# Side chains at the interface of a Ycf48/Hcf136-like protein and a minibinder

The target was a photosynthesis system II assembly factor Ycf48/Hcf136-like domain-containing protein from Bacteroidota.

Target sequence: MAQMIQYGGELIRIGIKKGSKSLEYSKDGGRNWYTRFSGSSTVGDFVDLLDQGNEILAVSTKGVCYSKDEGRNWQRRFQFTSSTGEFQMLQSHGNELLAQSSKGLFYSRDEGRNWHRRL

Starting binder: SRARRERVIEEVARRAAEFTVVASDLPGSPEARRRALRAVRRVFRRALRALPTRSEEEVEAEVARRLGRYGVKPIYAIFGFQVAFRRTRQRLAV

Predicted structure:
Amino acid sequence: MAQMIQYGGELIRIGIKKGSKSLEYSKDGGRNWYTRFSGSSTVGDFVDLLDQGNEILAVSTKGVCYSKDEGRNWQRRFQFTSSTGEFQMLQSHGNELLAQSSKGLFYSRDEGRNWHRRL
Amino acid sequence: SRARRERVIEEVARRAAEFTVVASDLPGSPEARRRALRAVRRVFRRALRALPTRSEEEVEAEVARRLGRYGVKPIYAIFGFQVAFRRTRQRLAV
């Protein structure tokens, strides 16, 4: 199931037409979709997206990534370790970010830069 | 449509329950884990249906309480439900 967010007047989704290395956007409520991001080795495959207002966060096969320009360019903020596993979901909760992998639930209090296991 | 809404809720609840149970690493037999998975899926489905008429705080508290019976810690239950709710809203916005 492809993850999608609403961002301003657009919908942005993990790509379906060109695959999950890409992002697609729609300005007409999901009727037509165009490429926003074609992919990069920095991101790998997108797994989840989260709108944070001032940026979009993503979970990918490589780590936690961010975009400051509506998904057009991406940087990696955190690289997964054997301890964290690969995150599959990302959510805001209070003043924390939460992420889940097969290793458990993790939290970050610094916009996804550092992650700790939630006991 | 009502039918589309129900289909989305079923799909989202199933997937969120799977991730929640896996992340919780519940003790017991494979059969006990399957029972917990079915229960978590039912709780999420019911909670997603209730939100138009109940507050998120009330529904989240009920979800956490019900899933606790299966060993799911409150924050894991709340996280799984919040992800499910976000995905449901986004799927239905299209």

Every structure and every change in binding described here came from prediction, not measurement.

## The target's N-terminus and Met89

The first design put aspartate in place of the binder's Arg15, which had no steady target contact, and lysine in place of Arg91, which rested on target Met1. It was predicted to associate far less readily than its parent, the starting binder. No reliable bound structure emerged to explain why, and the parent was kept.

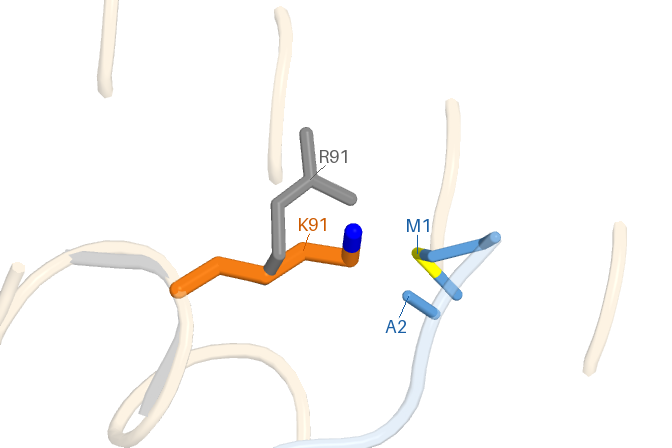
Lysine in place of Arg91, overlaid on the parent's pose near target Met1 and Ala2, with the old side chain gray, the new one orange and target residues blue. In every panel, a dashed line is a polar contact in that particular model; the text counts only contacts that most of the models share.

Next came arginine in place of Phe19, which lay against target Met89 and made a backbone hydrogen bond to Gln100, and leucine in place of Ala93, which had no regular partner. Predicted affinity rose sharply, and this design became the parent. Arg19 preserved both contacts, while Leu93 reached target Met4. That added hydrophobic contact plausibly helped, though neither replacement was tried alone.

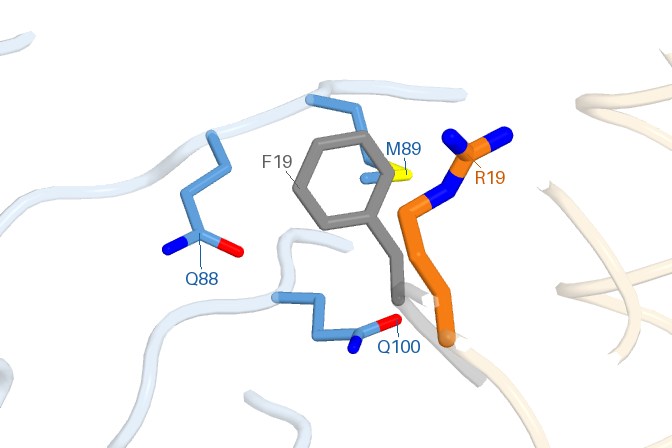
Arginine in place of Phe19, beside target Gln88, Met89 and Gln100.

## Helix 4 against the target's strands

One design combined isoleucine in place of Lys73, glycine in place of Tyr76 and glutamine in place of Arg86. Lys73 and Tyr76 had hydrogen-bonded to the target backbone at Leu119 and Arg118, respectively. Arg86 had formed a salt bridge with target Asp48 and hydrogen bonds to Gln91 and the backbone of Leu49 and Leu90. Together the replacements severely impaired modelled binding, leaving no dependable pose. Glutamine lacks arginine's charge and reach, and glycine may also have loosened the helix.

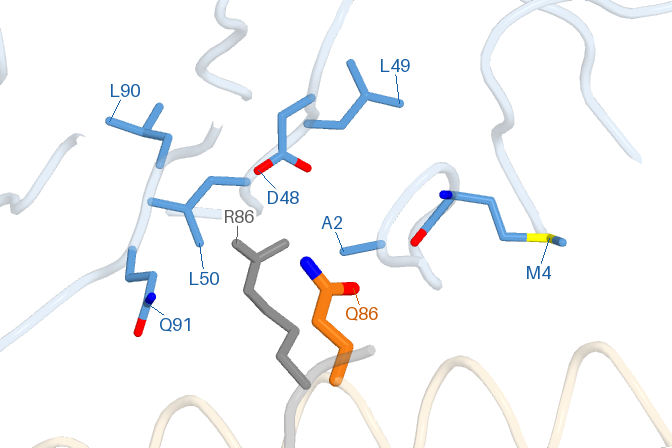
Glutamine in place of Arg86, near target Asp48, Leu49, Leu90 and Gln91.

Tyrosine in place of Arg86, the partner of target Asp48, came with lysine in place of the noncontacting Arg4 and leucine in place of Arg91, which grazed target Met1. The set was predicted to strongly disfavor complex formation. The binder could not be placed with confidence, perhaps because a neutral ring cannot reproduce arginine's fan of polar bonds.

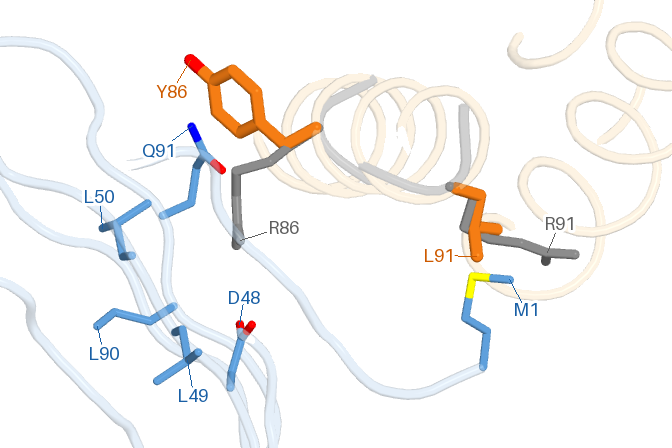
Tyrosine in place of Arg86 and leucine in place of Arg91, overlaid on the parent's pose near target Met1, Asp48 and Gln91.

Another design put phenylalanine in place of Tyr76, tyrosine in place of Phe79 and lysine in place of Arg91. Tyr76 had bonded to target Arg118, Arg91 had brushed Met1, and Phe79 had nestled among the target's Met89, Gln91, Leu98, Ala99, Gln100 and Leu105. If tested, this design was expected to finish far behind the parent. Its pose was uncertain, but removing one hydroxyl may have cost a hydrogen bond, while adding another may have crowded a largely nonpolar site.

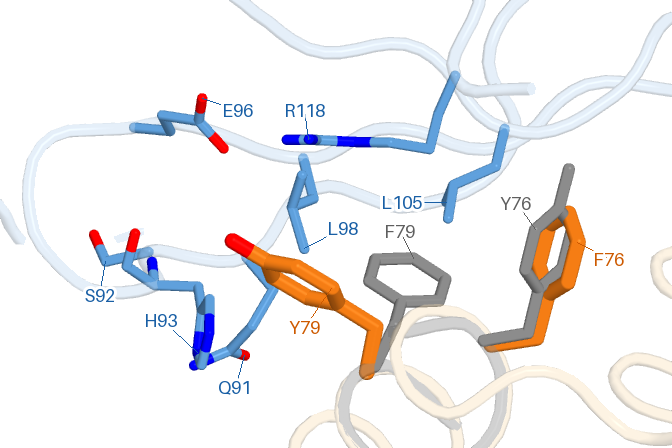
Tyrosine in place of Phe79 and phenylalanine in place of Tyr76, overlaid on the parent's pose near target Leu98, Leu105 and Arg118.

Leucine in place of Gln82, which hydrogen-bonded to target His93, was joined by phenylalanine in place of Lys73 and alanine in place of Arg91, the neighbors of target Leu119 and Met1. The variant was computed to associate much less readily. Leu82 lay against target Gln91 and His93 without the hydrogen bond, Phe73 and Ala91 found no steady partners, and binder Ile75 and Tyr76 lost contacts. This stretch seemed to need its polar links.

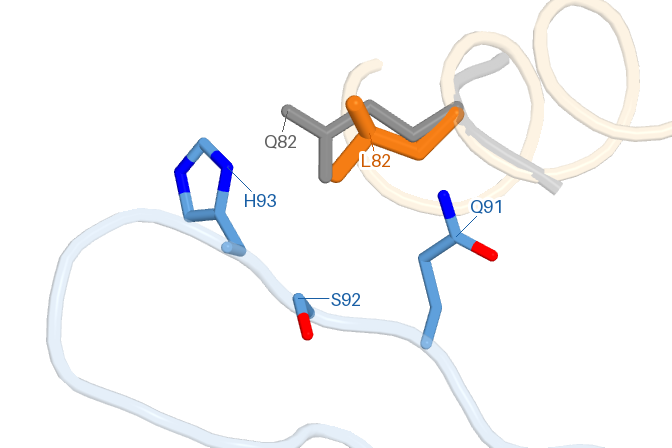
Leucine in place of Gln82, beside target Gln91, Ser92 and His93.

## Around the target's Gln3 and Met4

Valine in place of Ile78, which skimmed target His93, was paired with tryptophan in place of Arg87, which hydrogen-bonded to target Gln3 and formed a salt bridge with Asp48. Predicted affinity fell. Trp87 leaned on target Gln3 and Met89 and hydrogen-bonded to Asp48, but binder Lys73 and Ile75 let go of target Leu119 and His93. Those losses may have outweighed the new packing.

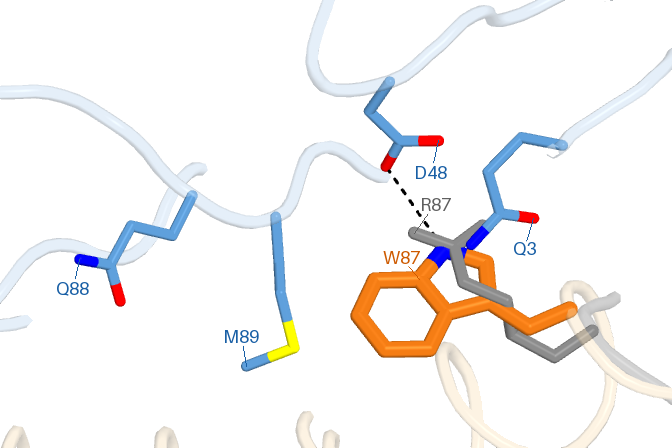
Tryptophan in place of Arg87, among target Gln3, Asp48 and Met89.

Methionine in place of Gln90 and leucine in place of Val94 changed two residues that touched target Met4, with Gln90 also hydrogen-bonding to its backbone. Introduced together, they greatly impaired predicted binding, and no convincing complex emerged. Methionine's side chain cannot stand in for glutamine's hydrogen-bonding amide, which may have contributed.

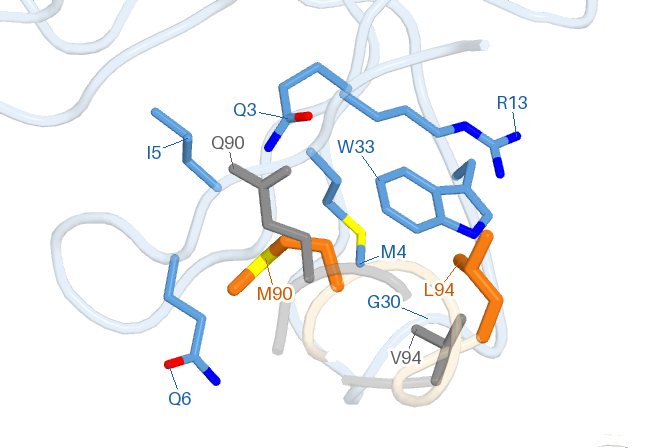
Methionine in place of Gln90 and leucine in place of Val94, near target Gln3, Met4 and Ile5.

Tryptophan in place of Arg87, the partner of target Gln3 and Asp48, was then tried alone. It was predicted to favor complex formation, making this the new parent. Trp87 hydrogen-bonded to target Gln3 and covered Met89, while the binder's helix 1 gained contacts with target Met1. The broad ring apparently more than repaid the lost salt bridge, which pointed to Val78 as the liability in the earlier pairing.

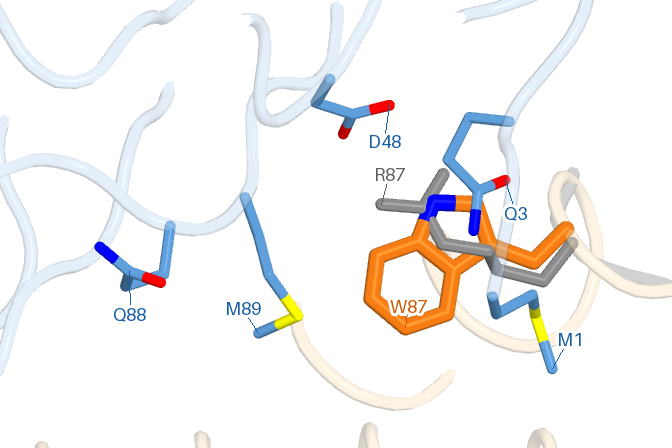
Tryptophan in place of Arg87, with target Met1, Gln3, Asp48 and Met89.

Three arginines changed next, with glutamate in place of Arg15, phenylalanine in place of Arg19 and alanine in place of Arg91. Arg15 and Arg91 had touched target Met1, and Arg19 had met target Gln88, Met89 and Gln100. The design was expected to come out ahead if tested, and all three replacements were carried forward. Glu15 stayed on target Met1, Ala91 grazed Ala2, and Phe19 added packing against Gln100. Binder Lys73 and Ile75 also regained contacts, so the benefit may have been spread across the interface.

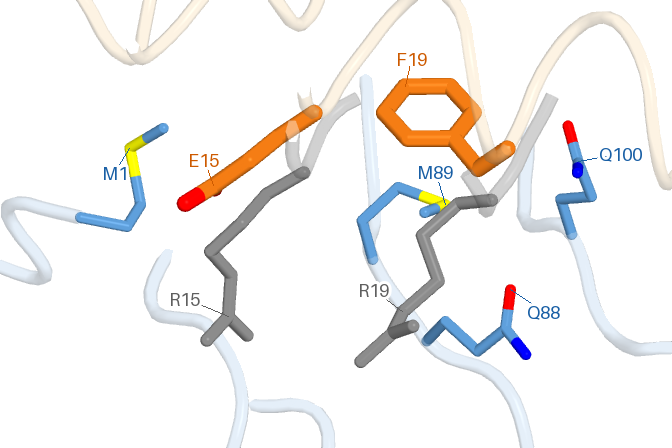
Phenylalanine in place of Arg19 and glutamate in place of Arg15, near target Met1, Met89 and Gln100.

## From the target's His93 to Met4

Lysine in place of Ile78, serine in place of Gln82 and leucine in place of Ala91 came together. Ile78 and Ala91 had only brushed target His93 and Ala2, whereas Gln82 had hydrogen-bonded to His93. The variant was predicted to associate far less readily than the parent. Leu91 reached target Met1, but Lys78 made no lasting contact, and binder Ile75 slipped off target His93 and Leu98. Ser82 touched only target Gln91, probably being too short to keep the hydrogen bond.

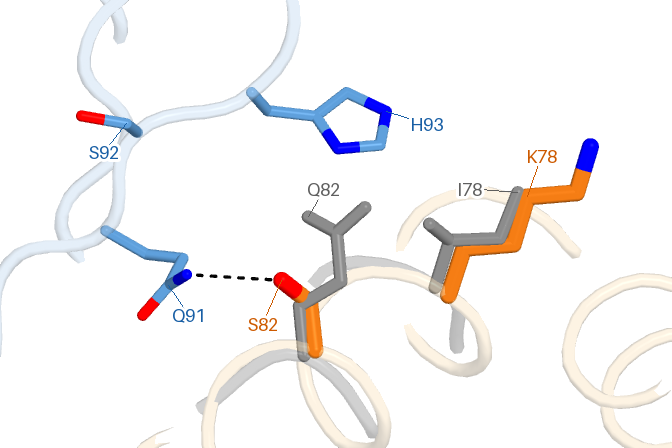
Serine in place of Gln82 and lysine in place of Ile78, beside target Gln91, Ser92 and His93.

Tryptophan in place of Gln90 altered only the residue bonded to the backbone of target Met4. Computed affinity dropped steeply, with no trustworthy pose. The site probably needed a slim polar amide, which a bulky ring could not mimic.

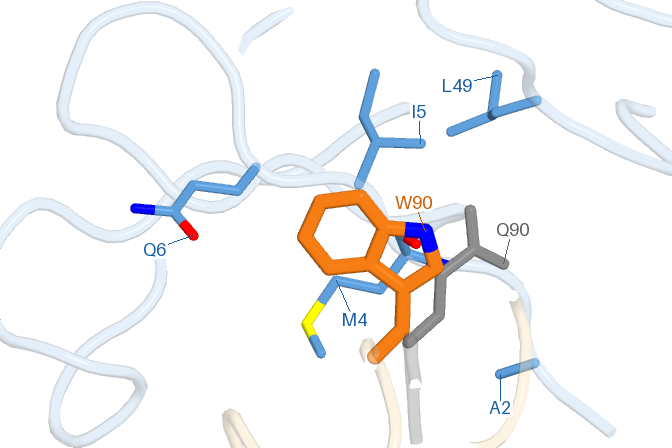
Tryptophan in place of Gln90, near target Met4, Ile5 and Gln6.

Threonine in place of Ala23, which touched target Gln100, accompanied isoleucine in place of Arg86 and tyrosine in place of Gln90, the partners of target Asp48 and Met4. In this binder, the combination badly impaired modelled binding. No clear bound arrangement remained, plausibly because two side chains that gripped the target backbone went at once.

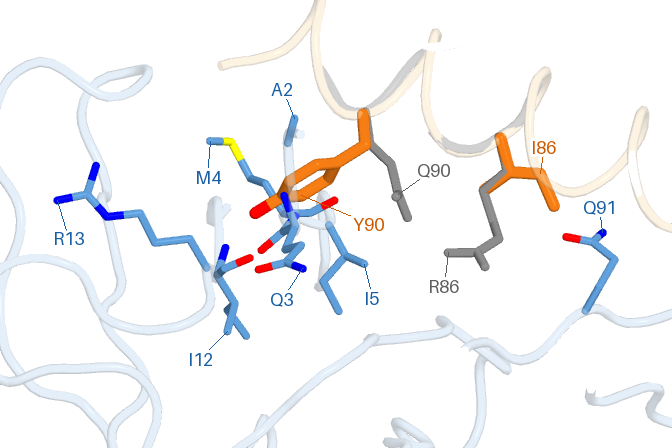
Tyrosine in place of Gln90 and isoleucine in place of Arg86, overlaid on the parent's pose near target Met4, Ile5 and Gln91.

Another design had methionine in place of Ile75, threonine in place of Val83 and isoleucine in place of Ala91. Ile75 had sat among target His93, Leu98, Leu105 and Arg118, Val83 against target Met89 and Gln91, and Ala91 near target Ala2. The changes were predicted to weigh heavily against complex formation. Met75 kept only target His93, while Thr83 and Ile91 made glancing contacts. Looser hydrophobic packing on the strands was a likely cause.

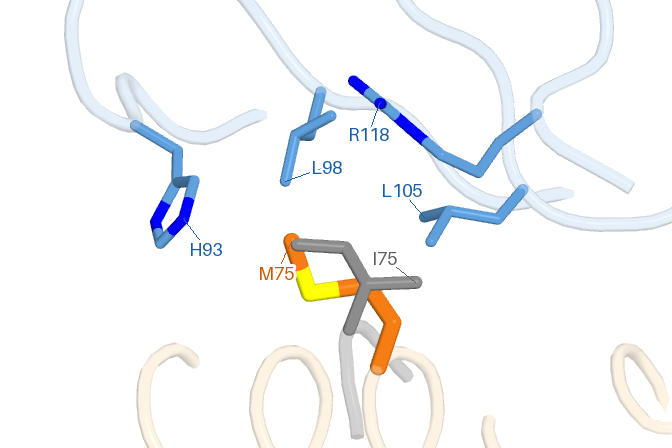
Methionine in place of Ile75, with target His93, Leu98, Leu105 and Arg118.

## Helix 1 and the loops flanking helix 4

Lysine in place of Glu15 reversed the charge of a residue resting on target Met1. In a test, it was expected to come out about level with the parent, which was retained. Lys15 made the same contact, suggesting that charge mattered little there.

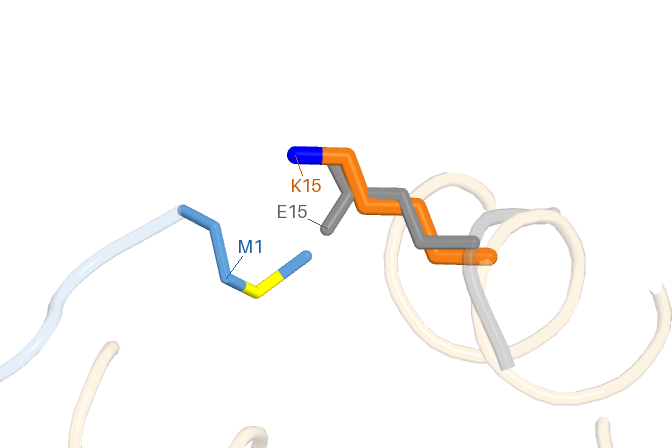
Lysine in place of Glu15, beside target Met1.

Lysine in place of Val12, glutamate in place of Ile75 and isoleucine in place of Val94 changed residues touching the target's Met1, the patch around Leu98, and Met4, respectively. Predicted affinity declined. Lys12 hydrogen-bonded to the backbone of target Met1 and Ile94 stayed on Met4, but Glu75 scarcely reached target Leu105. A carboxylate probably suited that leucine-lined patch poorly.

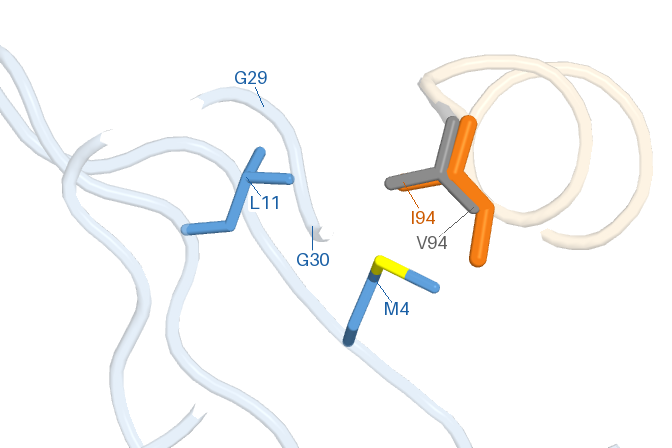
Isoleucine in place of Val94, near target Met4, Leu11, Gly29 and Gly30.

Leucine in place of Glu11 changed a residue that only grazed target Met1. On its own, it severely impaired predicted binding and left no reliable pose. The parent's contacts did not explain so large an effect.

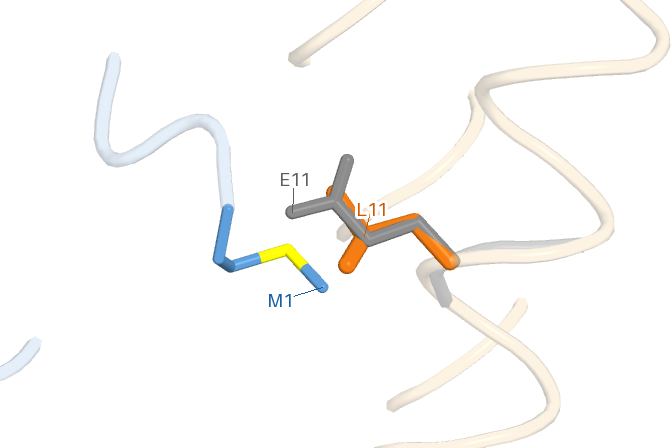
Leucine in place of Glu11, overlaid on the parent's pose beside target Met1.

Isoleucine in place of Lys73, valine in place of Arg86 and isoleucine in place of Val94 changed the partners of target Leu119, Asp48 and Met4. They were predicted to strongly disfavor complex formation, and the binder's position was unresolved. Losing Arg86's polar network was the likeliest reason, although that residue was never replaced alone.

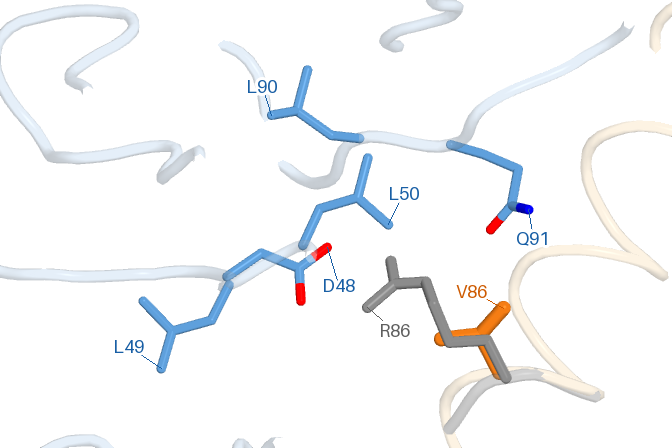
Valine in place of Arg86, overlaid on the parent's pose near target Asp48, Leu49, Leu90 and Gln91.

## The whole interface

The best design, predicted to bind far better than the start, carried glutamate in place of Arg15, tryptophan in place of Arg87, alanine in place of Arg91 and leucine in place of Ala93.

Its sequence: SRARRERVIEEVAREAAEFTVVASDLPGSPEARRRALRAVRRVFRRALRALPTRSEEEVEAEVARRLGRYGVKPIYAIFGFQVAFRWTRQALLV

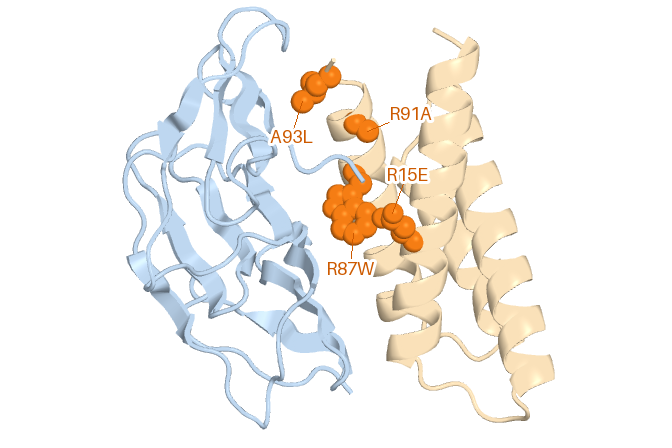
The final complex, with the target pale blue, the binder pale orange and side chains that differ from the start as orange spheres.

The predictions favored a binder that laid hydrophobic side chains across the target's strands: branched Ile75 and aromatic Phe79 by target Leu98 and Leu105, Val83 and Trp87 on target Met89, and Leu93 and Val94 on target Met4. Long polar side chains appeared to hold that surface in position, with Arg86 at target Asp48 and the nearby backbone, Gln90 at the backbone of target Met4, Gln82 at target His93, and Lys73 and Tyr76 at the target's C-terminus. On helix 1, position 19 reached target Met89 and Gln100 as either phenylalanine or arginine, and position 15 accepted glutamate or lysine.

The predictions disfavored designs that traded those polar anchors for greasy or shorter side chains, added polarity at binder positions 75, 79 or 83, or replaced Ile78, though most of that evidence came from combined replacements. The clearest single changes to avoid were tryptophan in place of Gln90 and leucine in place of Glu11.